# Substitutions in a nanobody against an MTTase N-terminal domain

The target is the MTTase N-terminal domain of tRNA-2-methylthio-N(6)-dimethylallyladenosine synthase from Finegoldia magna.

Target sequence: PTYSIITHGCQMNEHDSEKIKTLLENMGFEKSDEKLDADFIIFNTCLVRENAEMKVYGQLGALKNLKRENPDMLIAVCGCMMQTGPARDIIREKYPQVDIVFGVNNINSLPYLIDRHLS

Starting nanobody, numbered sequentially along the chain: QVQLVESGGGLVQAGGSLRLSCAASGFTVRNYLMGWYRQAPGKQRELVAAIFDDGDTNYADFVKGRFTISRGNAKNTVYLQMNSLSVEDTAVYYCATVIPDKRTGLGYMYWGQGTQVTVSS

Modelled complex:
């Protein structure tokens, strides 16, 4: 299976993306050359500016089209935005195409979240 | 190929109304988040209103129920109905959308050229 990580924002998010990469590769995932063609797409976001929020929401909304073409595709969202309960609730309610939402402080829970979703 | 063209701006007296239009080409407005932003001289561009792909709307606090964003899907157009205008609403108004790039996965913001709204007292 393939994965891609799409990182928005600051250098701190790049560090967290490397942790997620290592964890997924230890699970047997391979990096995808075309980011939106992967079997598992992870969005790692950082809400630094209002425009960044709109970019994330617009991007998530557009993923409905991709999920329609590949229903088995998994989509996860993480980052500082997802550390708060209200932000996670908004994503879960408005963007059902997003399968997994997690905070960057809980990156080590990702294998469990993937396993639970697939079962 | 993505293009957004705003119209409907102009000079209006305080308390008046204007309806802005944003004609889109290169994509279908129904499938994407659409937004109206404004920029007054010397200020940063700020979100005014957004309409999501599912039809939900979001408004900046300063709108206070005076503006309504909507879509005309048959015309591939997004509207901003502005009522009870005041001098503080004077700005260039921009239409915007976000479309993900397939290769990088990053959402890319597309902007129109803007339409001037001037509210006189």
């Amino acid at each position: 299976p393939t994965y891609s990580i799409i990182t928005h924002g600051c250098q701190m998010n790049e560090h967290d993306s490397e942790k997620i990469k290592t964890l997924l590769e230890n699970m047997g995932f391979e990096k995808s050359d075309e980011k939106l063609d992967a079997d598992f797409i992870i969005f790692n976001t950082c809400l630094v500016r209002e425009n960044a929020e709109m970019k994330v929401y617009g991007q998530l909304g557009a993923l409905k089209n991709l999920k329609r073409e590949n229903p088995d595709m998994l989509i996860a969202v993480c980052g500082c935005m997802m550390q708060t309960g209200p932000a996670r609730d908004i994503i879960r309610e408005k963007y059902p195409q997003v399968d997994i939402v997690f905070g960057v402080n809980n990156i080590n829970s990702l294998p469990y979240l993937i396993d639970r979703h697939l079962s | 190929q993505v293009q957004l063209v705003e119209s409907g701006g102009g000079l209006v007296q305080a308390g008046g109304s204007l309806r802005l239009s944003c004609a889109a080409s290169g994509f279908t407005v129904r499938n994407y988040l659409m937004g109206w932003y404004r920029q007054a001289p010397g200020k940063q561009r700020e979100l005014v209103a957004a309409i999501f792909d599912d039809g939900d709307t979001n408004y900046a606090d300063f709108v206070k129920g005076r503006f309504t964003i909507s879509r005309g899907n048959a015309k591939n157009t997004v509207y901003l109905q502005m009522n009870s205008l005041s001098v503080e609403d004077t700005a260039v108004y921009y239409c915007a959308t976000v479309i993900p790039d397939k290769r990088t996965g990053l959402g890319y913001m597309y902007w129109g050229q803007g339409t001037q709204v001037t509210v006189s007292s």

Every structure and binding effect described here is a computed prediction, and none has been measured.

1. Is the predicted effect of L33->I with K102->R on affinity positive, negative, or null? In the starting nanobody, the first parent, L33 in CDR1 rests on target M54, Y57 and G58, while K102 in CDR3 contacts target L36 and forms a salt bridge with target D37. The effect is negative, so the parent stays. R102 adds a salt bridge to target E69, but I33 loses target Y57, and that lost packing may outweigh the extra charge pair.

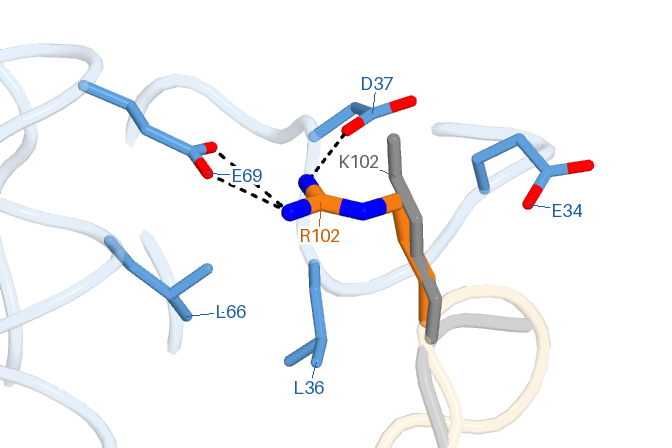
K102->R beside target E34, L36, D37 and E69, with the old side chain gray, the new one orange and target residues blue. Here and below, any dashes link polar atoms that lie close in one sampled model; some don't hold up in repeat predictions, and the text doesn't count them.

2. In the model, do K102->W and G105->M tighten or loosen the complex? In CDR3, K102 pairs with target D37, and the G105 backbone hydrogen-bonds to target Q59. They loosen it. The mutant cannot be placed reliably, so contacts offer no explanation, though two bulky side chains may be hard for this loop to accommodate.

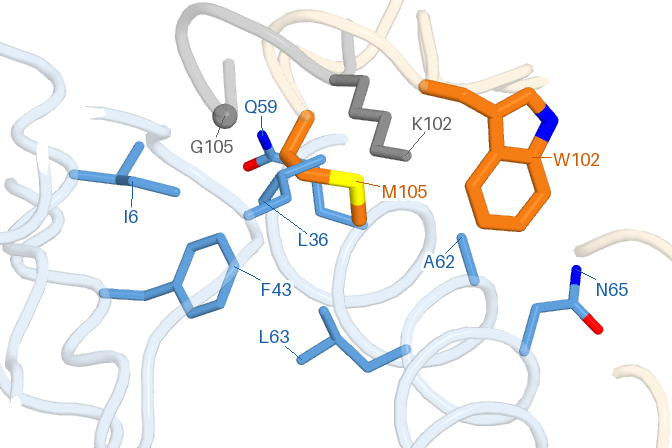
G105->M and K102->W with target L36, F43, Q59 and L63.

3. Is the mutant with K102->N and R103->H a predicted improvement over the parent, where these residues make backbone hydrogen bonds with target L36 and K35, respectively? No, it is on par, and the parent is kept. Neither new residue holds a lasting contact, and the nanobody shifts, bringing framework Y37 against target E50 and N51. Framework gains may offset the loop's losses.

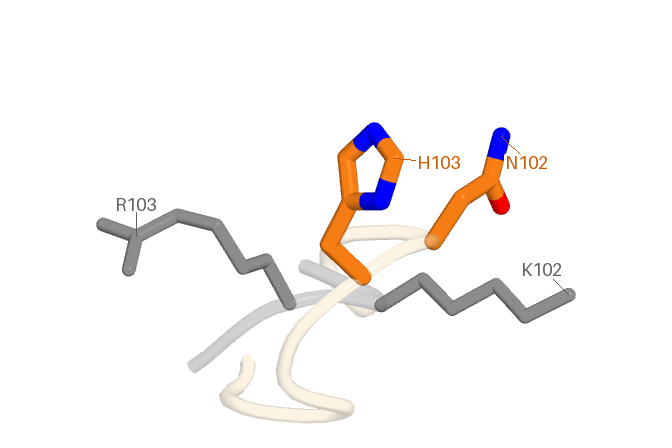
K102->N and R103->H, with the parent superimposed on the new pose.

4. Is M109->E, which replaces a CDR3 methionine lying against target K55, predicted to be deleterious to binding? Yes, severely. No dependable binding pose emerges. Although glutamate could in principle pair with the lysine, this position probably needs methionine's nonpolar packing more than a charge.

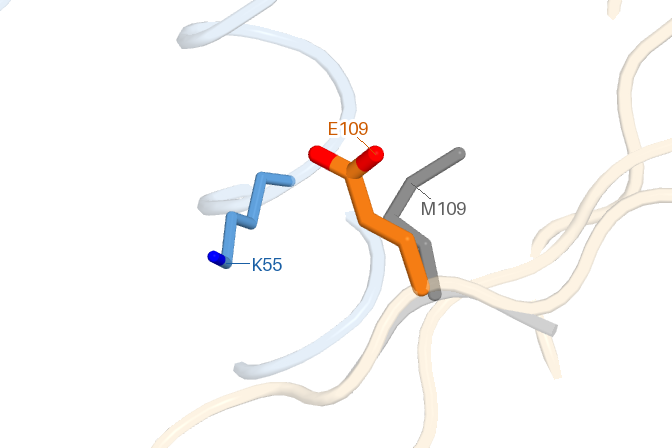
M109->E beside target K55.

5. How do I99->R and Y108->E, at CDR3 positions with no stable target contact, affect the computed favourability of binding? It is essentially unaffected, and neither is kept. R99 finds no partner, and E108 only grazes target K55. CDR1 gains contact with target N65 while binder L33 and F52 lose target Y57, perhaps an even trade.

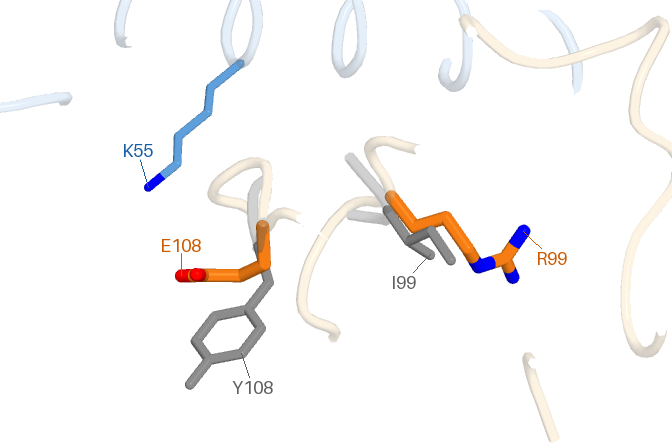
Y108->E and I99->R with target K55.

6. Is the interaction likely to be reinforced by N31->Y, L33->I and G107->A? In the parent, N31 brushes target N65, L33 rests on target M54, Y57 and G58, and G107 in CDR3 skims target H8, K55 and Q59. Yes, reinforcement is predicted, and this mutant becomes the parent. In a shifted pose, A107 lies against target Q59 and hydrogen-bonds to it through the backbone, I33 keeps target M54 and Y57, and Y31 has no regular partner. Alanine may steady the loop, but no substitution can be credited alone.

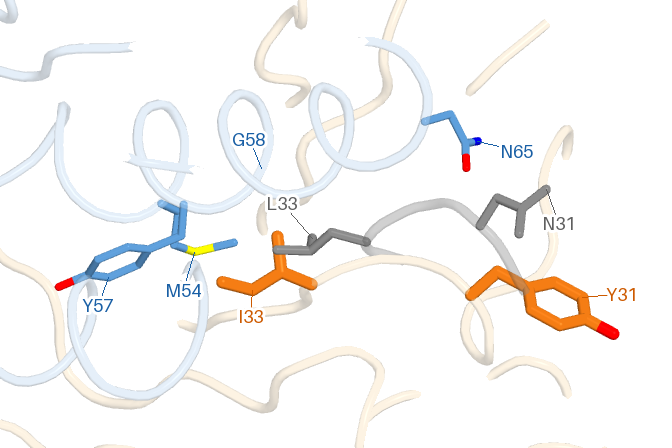
L33->I and N31->Y with target M54, Y57, G58 and N65.

7. Do I33->T and M109->H have a positive, negative, or null effect on modelled affinity? Both old residues touch target M54, and I33 also meets target Y57. The effect is strongly negative, with no trustworthy pose. Both replacements are more polar, which probably spoils the hydrophobic cover over the target methionine.

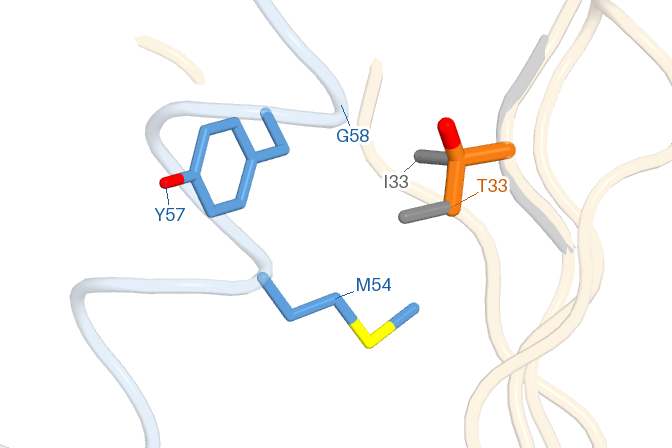
I33->T near target M54, Y57 and G58, with the parent overlaid on the new pose.

8. Does I33->L alone, restoring the original residue where isoleucine contacts target M54 and Y57, tighten or loosen the modelled complex? It loosens it greatly, and the nanobody's placement becomes uncertain. Leucine is accommodated in the starting design, so the preference for isoleucine's branching probably depends on this parent's pose and surrounding sequence.

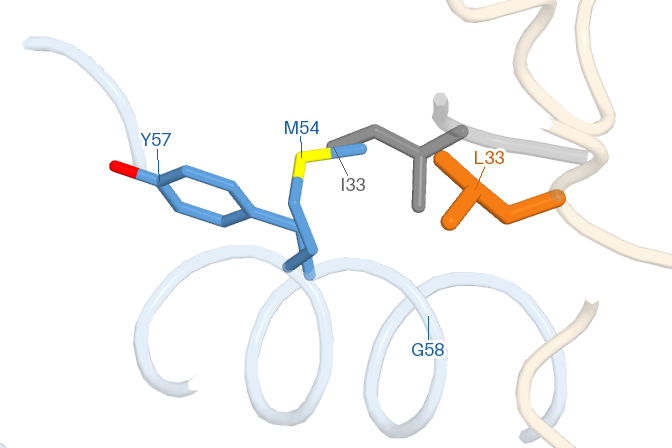
I33->L beside target M54, Y57 and G58.

9. Is the A107->P mutant expected to bind better than the parent, whose alanine both touches and hydrogen-bonds to target Q59? No, it is a step backward. P107 sits against target K55 and Q59 without the hydrogen bond, and in the altered pose binder I33 leaves target Y57. Proline's rigid ring and missing backbone NH may account for the loss.

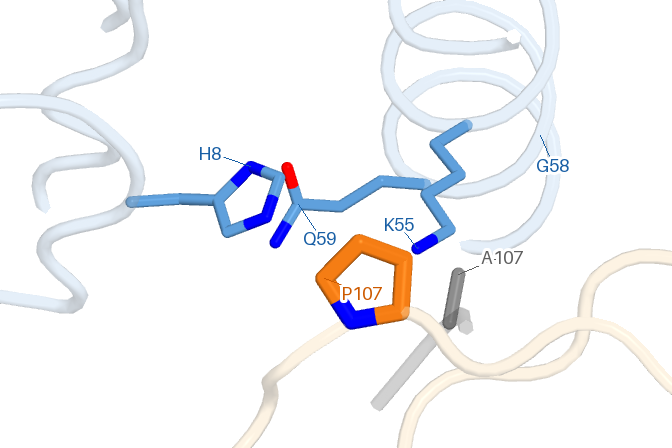
A107->P with target H8, K55, G58 and Q59.

10. Are N58->L and V98->H deleterious to predicted binding? N58 in CDR2 only just reaches target I90, whereas V98 in CDR3 nestles against target M54, K55 and G58. Yes, highly deleterious. There is no reliable structure to inspect, but a larger, polar histidine plausibly fits poorly where valine lies close to the target helix.

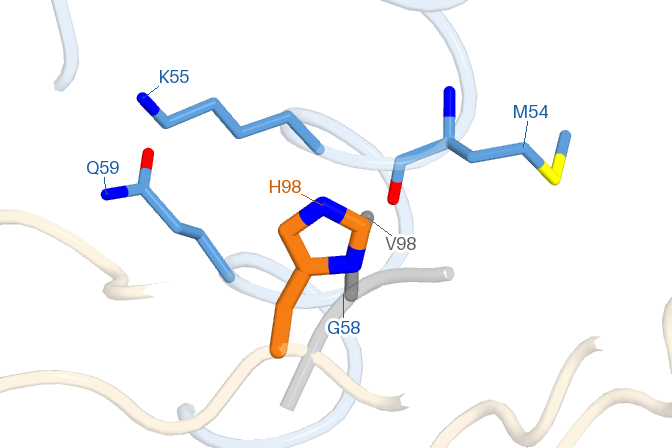
V98->H with target M54, K55, G58 and Q59.

11. How does the computed favourability of binding respond to G35->L, F52->I and D54->W? G35 in CDR1 grazes target M54; in CDR2, F52 lies on target Y57 and K94, and D54 forms a salt bridge with that lysine. It goes down. L35 meets target M54, I52 keeps only target K94, and W54 touches target K64 and P96. The nanobody moves, and its I33 loses target M54 and Y57. Added bulk and the missing salt bridge could both contribute.

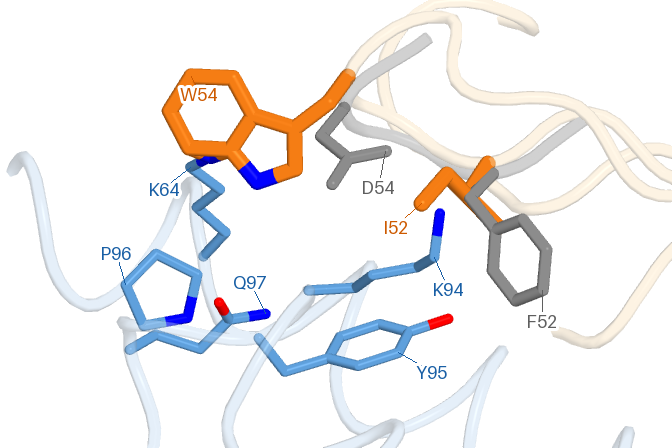
F52->I and D54->W near target K64, K94 and P96, with the parent overlaid on the new pose.

12. Are I33->G, V98->I and L106->Y likely to reinforce the interaction? Between them, I33 and V98 cover target M54, K55, Y57 and G58, while L106 in CDR3 tucks against target I6, K35 and L36. No, it is predicted to be badly undermined, and no convincing pose is found. Removing one side chain while enlarging two others may leave both a gap and crowding.

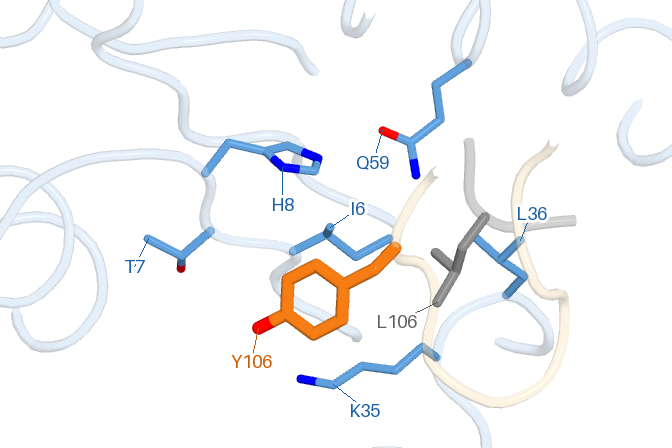
L106->Y with target I6, H8, K35 and L36.

13. Is the effect of N58->L with Y108->D on predicted affinity positive, negative, or null? N58 makes glancing contact with target I90, and Y108 has no consistent partner. Positive, and this mutant is the new parent. L58 settles against target I90, while D108 makes no lasting contact. The hydrophobic pairing is a plausible cause, though it is not isolated. The result also points to V98->H as the likelier problem in mutant 10.

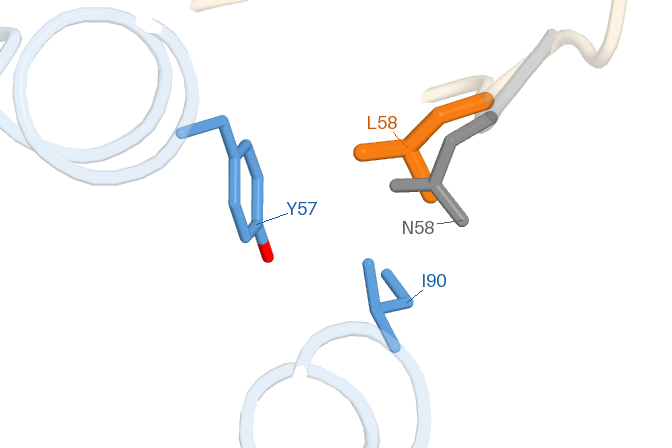
N58->L beside target Y57 and I90.

14. Do V29->I, P100->F and K102->E tighten or loosen the modelled complex? Of the old residues, only P100 in CDR3 holds a contact, with target A62. They loosen it. F100 spreads across target L36, Q59 and A62, E102 brushes target L36, and I29 stays out of contact. Binder L106 loses target I6 and L36, suggesting that the new ring competes with a useful neighbour.

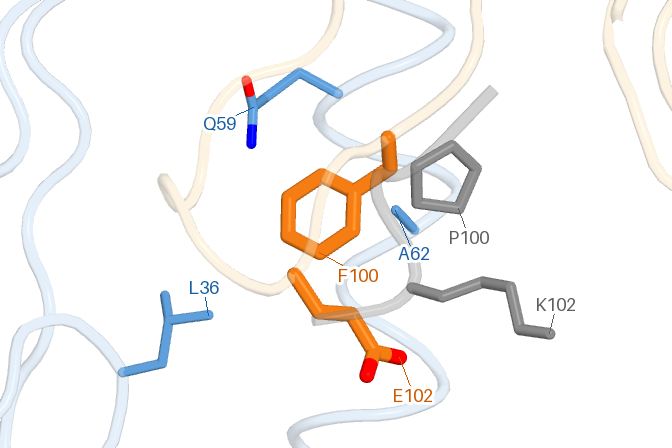
P100->F and K102->E with target L36, Q59 and A62.

15. Is the mutant with F52->Y, D54->E and D56->W a predicted improvement? In the parent's CDR2, F52 contacts target Y57, I90 and K94, and both aspartates form salt bridges with that lysine. No, it is a long step backward. The pose changes: Y52 meets target Y57 and Y95, E54 pairs with target K64, and W56 leans on target K94. Losing the charge pairing around that lysine is a likely cost.

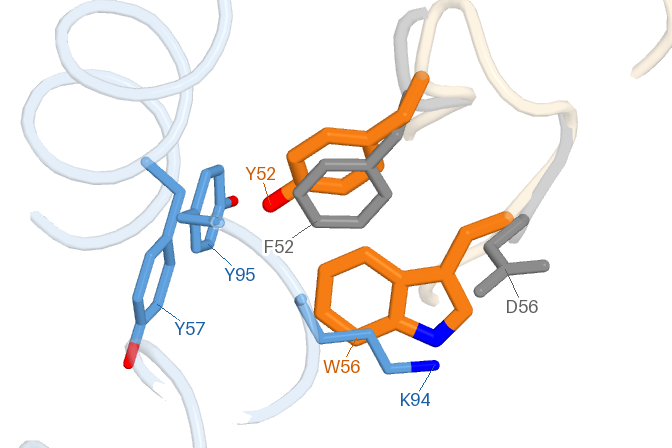
F52->Y and D56->W near target Y57, K94 and Y95, with the parent superimposed on the new pose.

16. Are M34->F in CDR1 and T104->Y in CDR3 deleterious to modelled binding? The old residues lightly touch target M54 and L36, respectively. Yes, they are. The rings make equally faint contact, while binder G105 loses its hydrogen bond to target Q59 and binder L106 leaves target I6. The bulk may distort CDR3 without adding any packing.

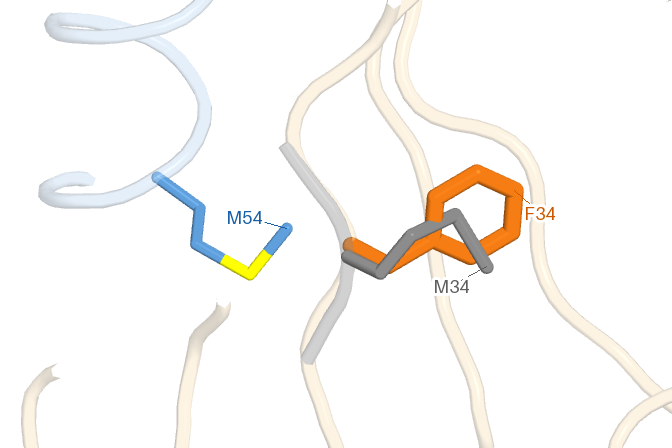
M34->F beside target M54.

17. What happens to the computed favourability of binding with M34->V, F52->M and G105->L? M34 skims target M54, F52 rests on target Y57, I90 and K94, and G105 hydrogen-bonds to target Q59. It falls. L105 keeps that bond and adds target L36, F43 and L63, but M52 touches only target K94 and Y95. Binder I33 loses target Y57 and binder L58 loses target I90, so losses around the missing ring may outweigh the CDR3 gains.

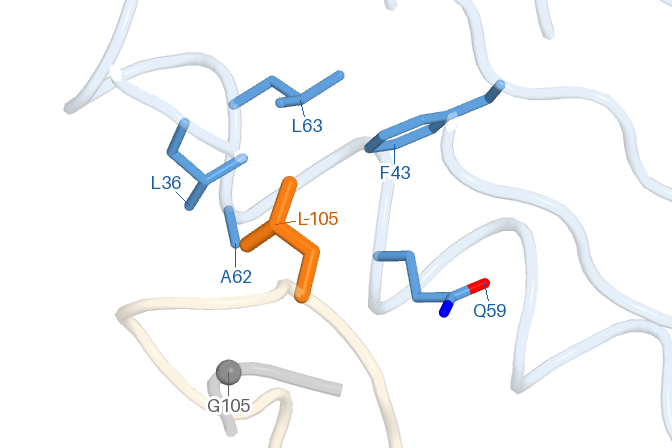
G105->L near target L36, F43, Q59 and L63, with the parent overlaid on the new pose.

18. Is I99->L, at a position with no stable target contact, likely to reinforce the interaction? Yes, a slight gain is predicted, and the mutant becomes the parent. L99 has no steady partner either, but binder D108 now forms a salt bridge with target K55. The leucine may act indirectly, by adjusting how CDR3 sits.

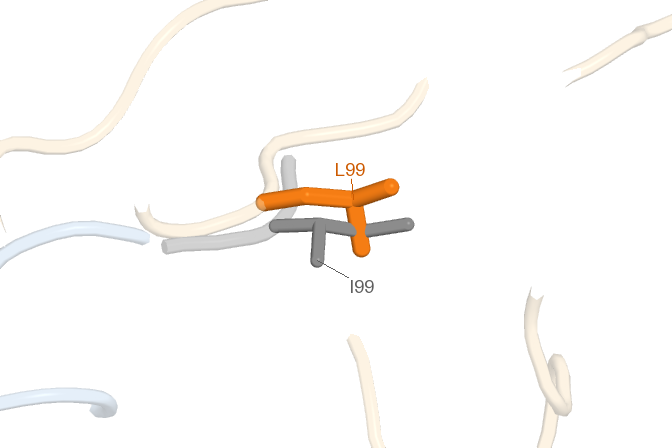
I99->L in the nanobody.

19. Is the expected effect of Y31->D with I33->L on affinity positive, negative, or null? Y31 has no regular partner, and I33 lies against target M54 and Y57. Roughly null, so the parent stays. D31 also lacks a partner, L33 keeps both contacts, and framework Y37 and E46 pick up target E50. The contrast with mutant 8 suggests that tolerance of leucine here depends on the rest of the nanobody.

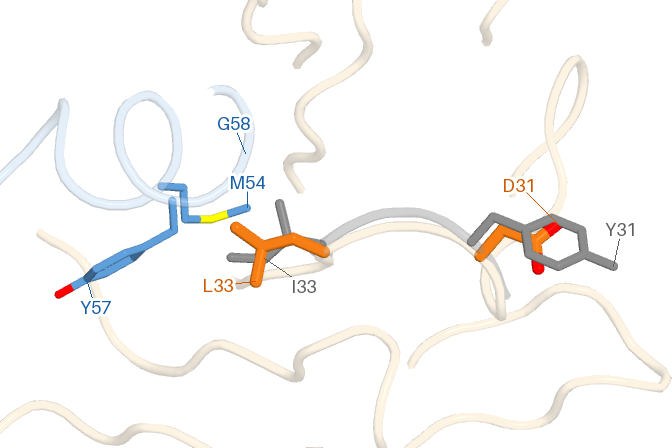
I33->L and Y31->D with target M54, Y57 and G58.

The best design overall is mutant 18, which carries N31->Y, L33->I, N58->L, I99->L, G107->A and Y108->D. It is predicted to bind far better than the starting nanobody, and its interface is modelled with moderate confidence.

Final sequence: QVQLVESGGGLVQAGGSLRLSCAASGFTVRYYIMGWYRQAPGKQRELVAAIFDDGDTLYADFVKGRFTISRGNAKNTVYLQMNSLSVEDTAVYYCATVLPDKRTGLADMYWGQGTQVTVSS

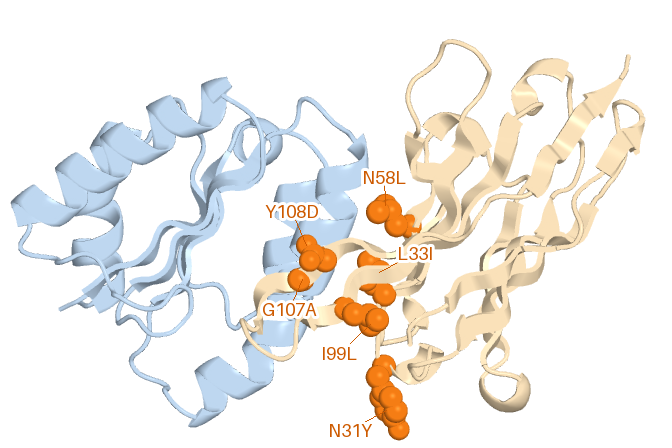
The final complex, with the target pale blue, the nanobody pale orange and side chains that differ from the start as orange spheres.

The predictions favour a binder that surrounds target M54 with hydrophobic side chains, here I33, V98 and M109 together with framework Y37 and L47. Methionine at binder position 109 fares much better than glutamate, and a compact valine appears to suit position 98. At position 33, isoleucine serves well and leucine does so only in some backgrounds.

In CDR2, the favoured arrangement places F52 across target Y57, I90 and K94, L58 against target I90, and the short acids D54 and D56 beside target K94, although D56 also lies near the like charge of target E93. In CDR3, it places P100 on target A62 and L106 against target I6, K35 and L36. The small binder residues G105 and A107 offer backbone hydrogen bonds to target Q59, and binder D108 pairs with target K55.

The predictions argue against polar replacements around target M54, proline at binder position 107, and giving up the charge pairing with target K94. Mutants with added bulk at binder positions 100 to 106 also fare poorly, though each carries several substitutions. A new contact appears to be worth having chiefly when the existing packing survives it.